User: Which surface of the target does the binder cover? The target is a DUF2442 domain-containing protein from Bacteroidota: MKFTETILDDEVKPVKVVKAELLSDFKIFLIFDDSHQQIVDFYDFLRFSKHESTRKFLNPALFQNFSIVNGNLNWNDYEMCFPIWDLYIGNIVK

The starting binder is a nanobody, numbered sequentially along its chain: EVQLVESGGGLVQPGGSLRLSCAASGSLSNIIFKAWYRQAPGKGRELVAGIFSSGDLVYADSVKGRFTISRDNAKNTLYLQMNSLRPEDTAVYYCAFLELLDDYGDQYEYWGQGTLVTVSS

Co-folded model of the target and the binder:
Amino acid sequence: MKFTETILDDEVKPVKVVKAELLSDFKIFLIFDDSHQQIVDFYDFLRFSKHESTRKFLNPALFQNFSIVNGNLNWNDYEMCFPIWDLYIGNIVK
Amino acid sequence: EVQLVESGGGLVQPGGSLRLSCAASGSLSNIIFKAWYRQAPGKGRELVAGIFSSGDLVYADSVKGRFTISRDNAKNTLYLQMNSLRPEDTAVYYCAFLELLDDYGDQYEYWGQGTLVTVSS
């Protein structure tokens, strides 16, 4: 699969999350509209963040209140969200 | 349309086993995911186990190694074998099928009525 400049034109459909389910305190199972599945673990991203608005989601009660908005994961009206390709490949830790 | 009917719930002691069944009636096209969910009193509904049309499986971490999802496509039946049951497994268990309706990501979820599992001494 090539990941160069063939992204995005009139025929490329953006992927969308169609299902998101919590598997554990910080692990979410995702299904995309092309039937792709991914499991994303958010724990390391959360605990290494220096931002208070992100670290607060180390509280499982806050983390579990995600939703799907415009085909992507969302917490508290975009207070925390991720590029959809990072979710798709399961690589949100930077 | 598709109708889902769960059975096999009941009262069981800790450490016991139950097998849930979900009978589907009707003809299904483009069902991409079949799953068991559960809802404990005062809690939200959570995924327990799922099986993709490809055969790939997913389990909640809390049930991994204890529960086994399986299917019998000839009978249109989804199963959940629950072993080593714990009081925290007490919940209403729901069967759900996810259908993709078209190429634009429109979807429909079929849900059963639920079957109660109680794990208590």

Expert: The site is a face of beta strands, roughly target Val18 to Ile39, with loop residues Lys16 and Asp33 alongside. It mixes hydrophobic and charged side chains. The starting nanobody has no dependable placement on the target. Every structure and outcome here is a prediction, and none rests on a binding measurement.

User: What do Ile32→Gln in CDR1, Val58→Ile in CDR2 and Glu109→Tyr in CDR3 do together?

Expert: The predicted effect is negative. Neither design docks reliably, so contacts cannot explain the difference. The starting design remains the current lead.

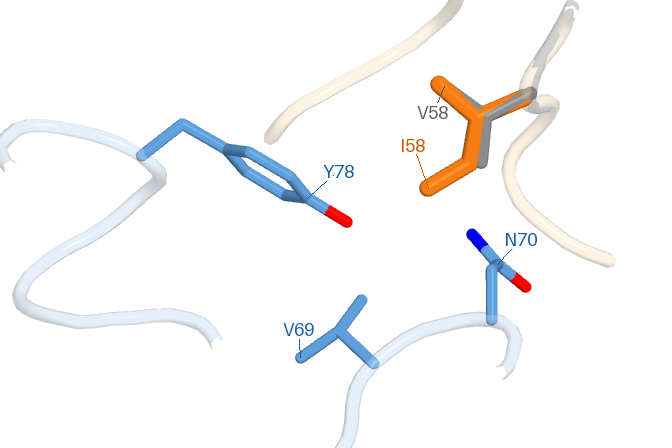
Val58→Ile with target Val69, Asn70 and Tyr78, the old binder overlaid on the new pose; old side chains are gray, new ones orange and target residues blue. In every panel, a dashed line is a polar contact in that particular model; the discussion ignores those that don't recur across predictions.

User: And Asp56→Asn in CDR2?

Expert: It is predicted to boost binding greatly, and this variant becomes the current lead. The nanobody now settles into a defined position, with Asn56 grazing target Gln37. So light a contact hardly explains the gain, but a neutral amide, able to both donate and accept hydrogen bonds, may suit this spot better than a negative charge.

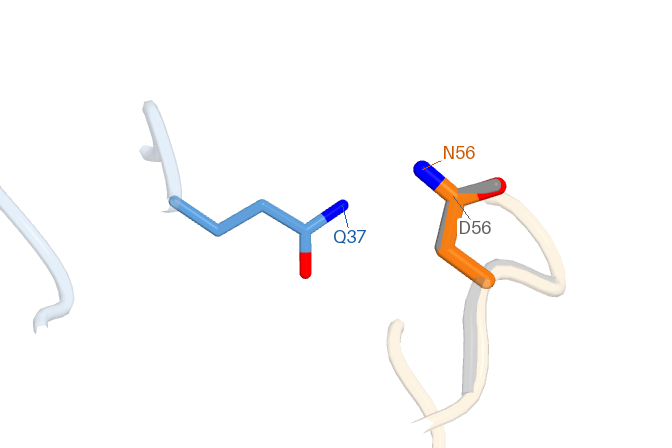
Asp56→Asn with target Gln37.

User: What about the same swap in CDR3, Asp103→Asn?

Expert: That variant comes out far behind in the prediction. Asp103 lightly touches target Lys13, whereas Asn103 brushes target Lys27 and Asp41 in a different binding arrangement. Attraction between the acid and the lysine may help orient the loop.

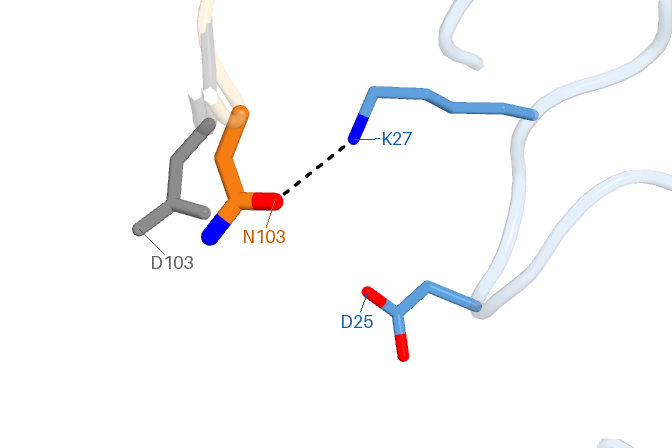
Asp103→Asn with target Asp25 and Lys27, the old binder overlaid on the new pose.

User: How do Phe33→Met in CDR1, Phe52→Trp in CDR2 and Tyr104→Ala in CDR3 fare?

Expert: They are predicted to be very harmful, and no reliable placement survives. In the current lead, both phenylalanines rest on target Phe29 and Ile31, with Phe33 also reaching target Lys19 and Phe52 target Gln37. Tyr104 only skims target Lys13, Lys16 and Asp33. Disturbed hydrophobic packing is a plausible cause, though no mutation can be singled out.

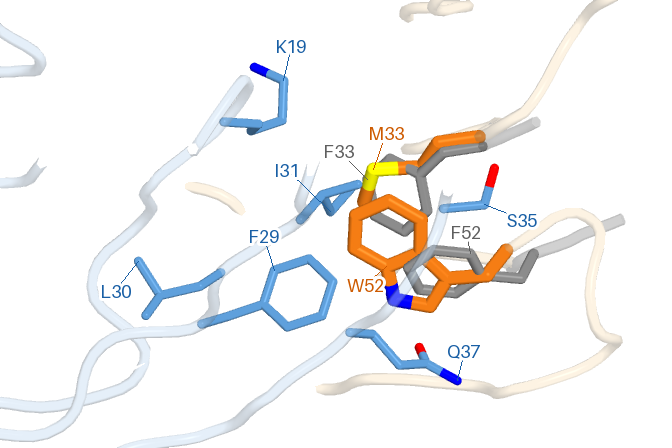
Phe52→Trp and Phe33→Met overlaid on the earlier pose, with target Lys19, Phe29, Leu30, Ile31, Ser35 and Gln37.

User: What happens with Asn56→Tyr?

Expert: The predicted effect is strongly negative. The light contact with target Gln37 gives way to uncertain docking. Tyrosine is neutral too, so this position probably needs a small side chain as well as an uncharged one.

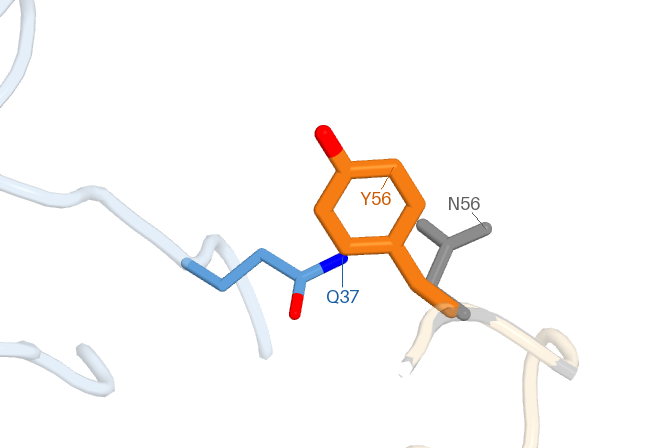
Asn56→Tyr overlaid on the earlier pose, with target Gln37.

User: And Phe52→Tyr?

Expert: It is predicted to diminish binding sharply. Phe52 lies against target Phe29, Ile31 and Gln37, while the tyrosine variant finds no dependable position. The added hydroxyl may crowd this largely hydrophobic patch, or be buried without a partner.

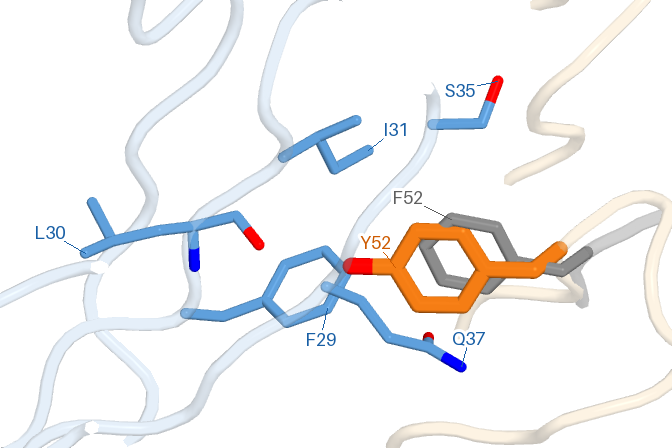
Phe52→Tyr overlaid on the earlier pose, with target Phe29, Leu30, Ile31, Ser35 and Gln37.

User: What about Phe52→Ser, with Gly105→Ser and Glu109→Ile in CDR3?

Expert: This combination comes out well behind in the prediction, and the nanobody sits differently. Ser52 meets target Phe29 and hydrogen-bonds to target Gln37, but loses target Ile31. Position 105 gives up its faint contacts with target Val18 and Asp33. Ile109 merely grazes target Glu21, where Glu109 forms a salt bridge with target Lys19. Any of these losses could contribute.

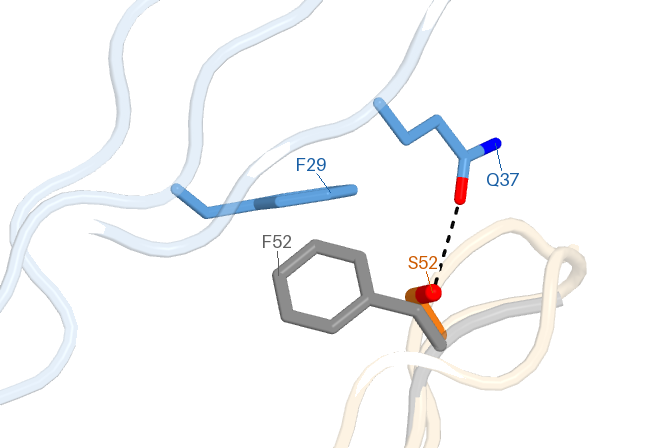
Phe52→Ser with target Phe29 and Gln37, the old binder overlaid on the new pose.

User: What does Tyr104→Leu do?

Expert: It is predicted to be harmless, with no real gain, so the current lead stays. Leucine keeps only a slight touch on target Lys16, dropping those on target Lys13 and Asp33. The aromatic ring appears dispensable.

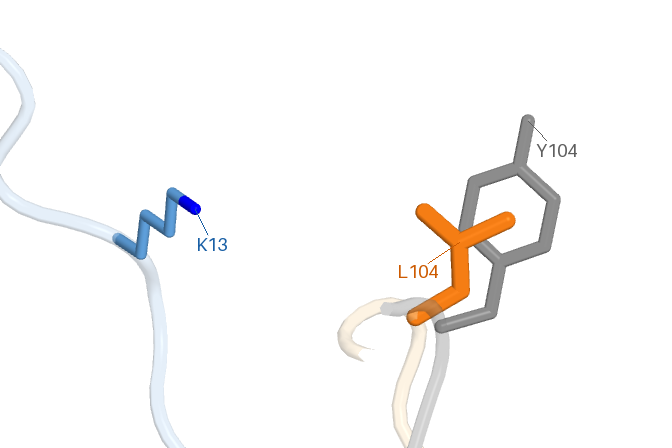
Tyr104→Leu with target Lys13.

User: And Phe33→Leu, Phe52→Leu and Asp103→Tyr together?

Expert: Their predicted effect is heavily negative. Docking becomes unreliable, so neither the packing on target Phe29 and Ile31 nor the touch on target Lys13 can be counted on. Losing Asp103 is costly by itself in the asparagine variant, so the leucines need not both be at fault.

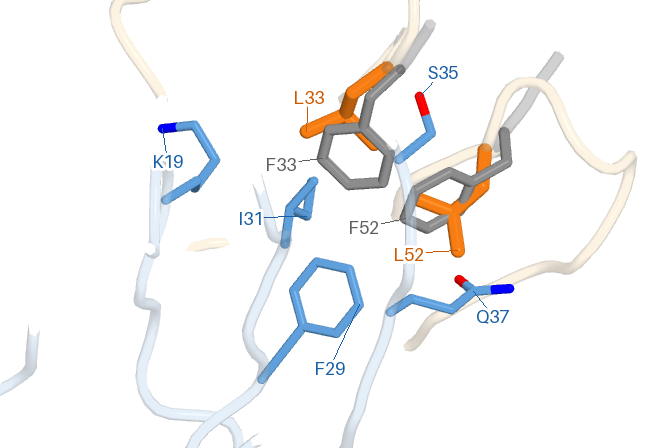
Phe52→Leu and Phe33→Leu overlaid on the earlier pose, with target Lys19, Phe29, Ile31, Ser35 and Gln37.

User: How about Ile32→His, Gly105→Asn and, also in CDR3, Gln107→Ile?

Expert: These are predicted to diminish binding severely. The nanobody repositions: residue 32 moves from the fringe of target Ile31 and Ser35 onto target Leu23, and Asn105 hydrogen-bonds to target Lys27. Residue 107 leaves target Val18 for target Phe29 and Ile39. The new contacts look reasonable individually, but apparently do not make up for the arrangement they replace.

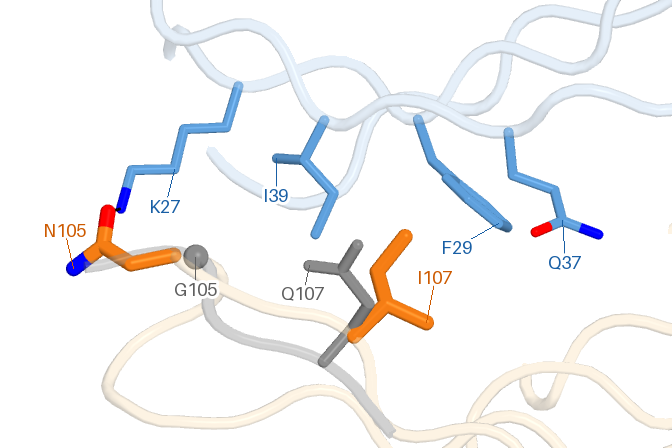
Gln107→Ile and Gly105→Asn with target Lys27, Phe29, Gln37 and Ile39, the old binder overlaid on the new pose.

User: What is the effect of Leu98→Tyr in CDR3?

Expert: It is predicted to be highly harmful. Leu98 just reaches target Ile31, while Tyr98 presses against target Gln37 and hydrogen-bonds to it in an altered orientation. The larger ring may not fit the original arrangement.

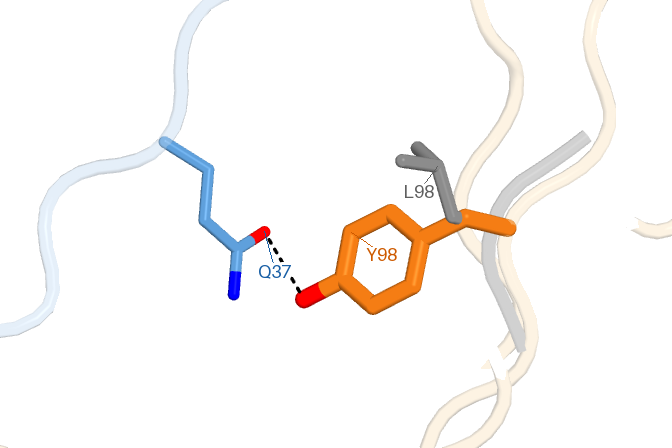
Leu98→Tyr with target Gln37, the old binder overlaid on the new pose.

User: And Tyr59→Phe in CDR2?

Expert: The predicted effect is essentially neutral, and the mutation is not kept. Either ring only skims target Leu23, suggesting that the hydroxyl contributes little.

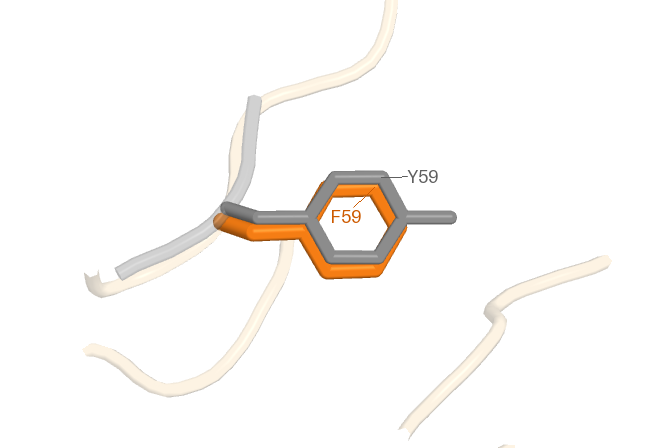
Tyr59→Phe, with no target residue near enough to draw.

User: What about Tyr104→Trp?

Expert: This one comes out behind in the prediction. The nanobody shifts, and tryptophan holds no lasting contact in place of tyrosine's light ones with target Lys13, Lys16 and Asp33. Since leucine is tolerated, excess bulk is a possible reason.

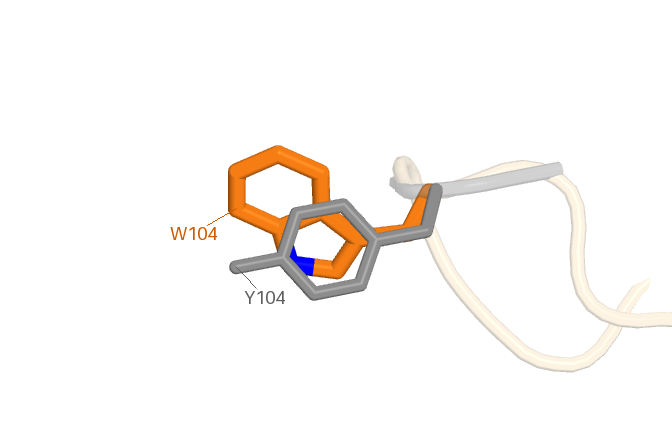
Tyr104→Trp, the old binder overlaid on the new pose, with no target residue near enough to draw.

User: How do Phe52→Leu and Leu57→Ile in CDR2 fare with Glu99→Arg in CDR3?

Expert: Together they are predicted to be helpful, and all three join Asn56 in the current lead. Leu52 covers target Phe29, Ile31 and Gln37 just as phenylalanine does, while positions 57 and 99 make no lasting target contact before or after. The gains appear elsewhere: framework Tyr37 hydrogen-bonds to target Glu21, Asn56 hydrogen-bonds to target Gln37, and Leu98 rests against target Lys19. The nanobody may be seating more closely, but no single mutation can take the credit.

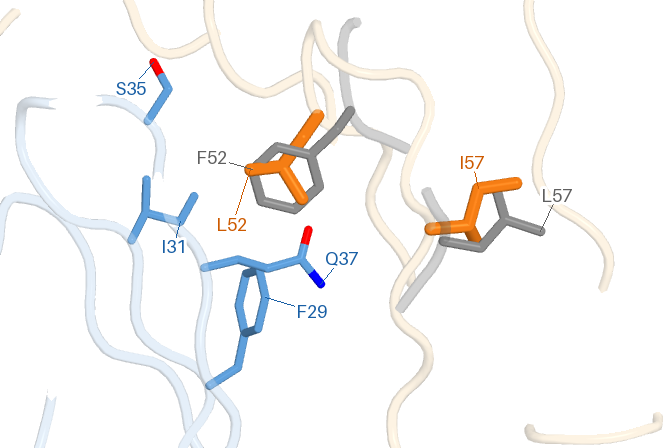
Phe52→Leu and Leu57→Ile with target Phe29, Ile31, Ser35 and Gln37.

User: And Tyr104→Glu?

Expert: It is predicted to be harmless but no better, leaving the current lead unchanged. Both residues hydrogen-bond to target Lys16 through the backbone, which may be why such different side chains serve equally well.

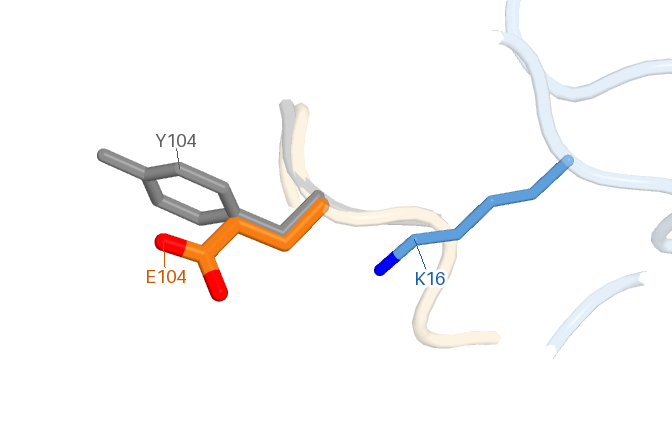
Tyr104→Glu with target Lys16.

User: What does Glu109→Met do?

Expert: Binding is predicted to diminish greatly. Methionine cannot form glutamate's salt bridge with target Lys19, and the nanobody loses its defined placement. This isolated mutation suggests that the charge pair is an anchor.

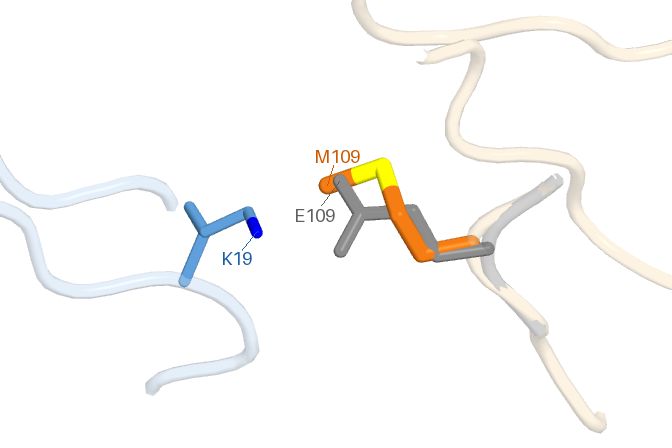
Glu109→Met overlaid on the earlier pose, with target Lys19.

User: And Leu52→Glu?

Expert: The variant comes out far behind in the prediction. Residue 52 abandons target Phe29, Ile31 and Gln37 as the nanobody moves, and glutamate instead contacts and hydrogen-bonds to target Asn72 and Tyr78. Burying a charge on the hydrophobic patch is probably too costly.

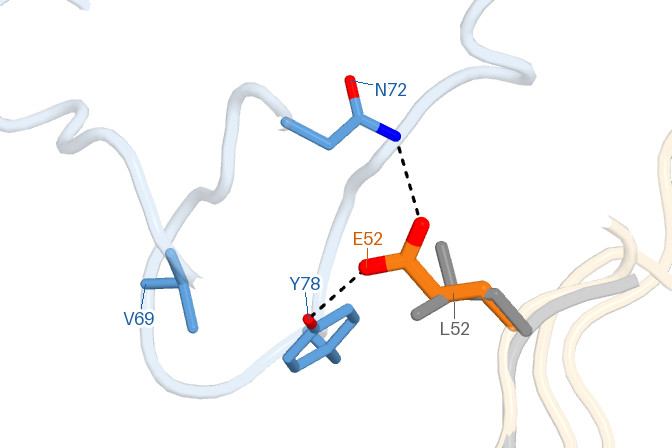
Leu52→Glu with target Val69, Asn72 and Tyr78, the old binder overlaid on the new pose.

User: Which design is best overall?

Expert: The one carrying Phe52→Leu, Asp56→Asn, Leu57→Ile and Glu99→Arg, which has a confidently modelled interface and comes out far ahead of the start in the prediction: EVQLVESGGGLVQPGGSLRLSCAASGSLSNIIFKAWYRQAPGKGRELVAGILSSGNIVYADSVKGRFTISRDNAKNTLYLQMNSLRPEDTAVYYCAFLRLLDDYGDQYEYWGQGTLVTVSS

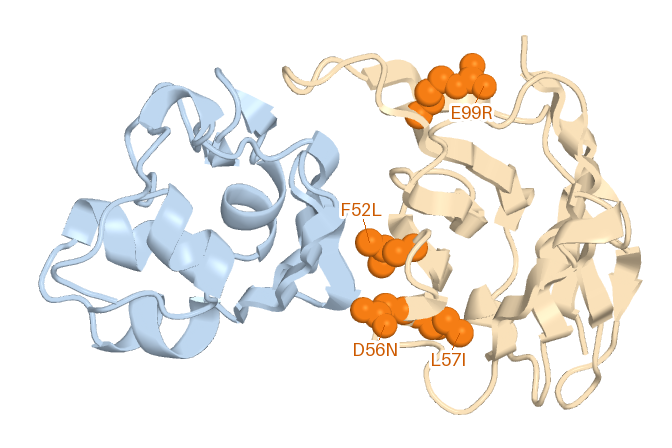
The final complex, with the target pale blue, the binder pale orange and side chains that differ from the start as orange spheres.

User: What does this target want from a binder?

Expert: The predictions favor hydrophobic cover for target Phe29 and Ile31, supplied by binder Phe33 and by leucine or phenylalanine at 52, with binder Val58 on target Leu23 and Phe29. Around that core they favor a small neutral amide at 56 for target Gln37, and an acid at 109 for target Lys19.

In the modelled complex, binder Leu98 also rests on target Lys19, Leu100 and Gln107 cover target Val18, and Leu100 reaches target Asp33. The framework contributes too, though no variant tests it: Tyr37 hydrogen-bonds to target Lys19 and Glu21, and Leu47 lies against target Glu21. Binder Asp61 hydrogen-bonds to target Leu23 and Ser24 and forms a salt bridge with target Lys27.

Binder position 59 tolerates phenylalanine, and 104 accepts leucine or glutamate. The predictions argue against polar or charged groups at 52, tyrosine at 56 or 98, tryptophan at 104, and removing the acids at 103 and 109.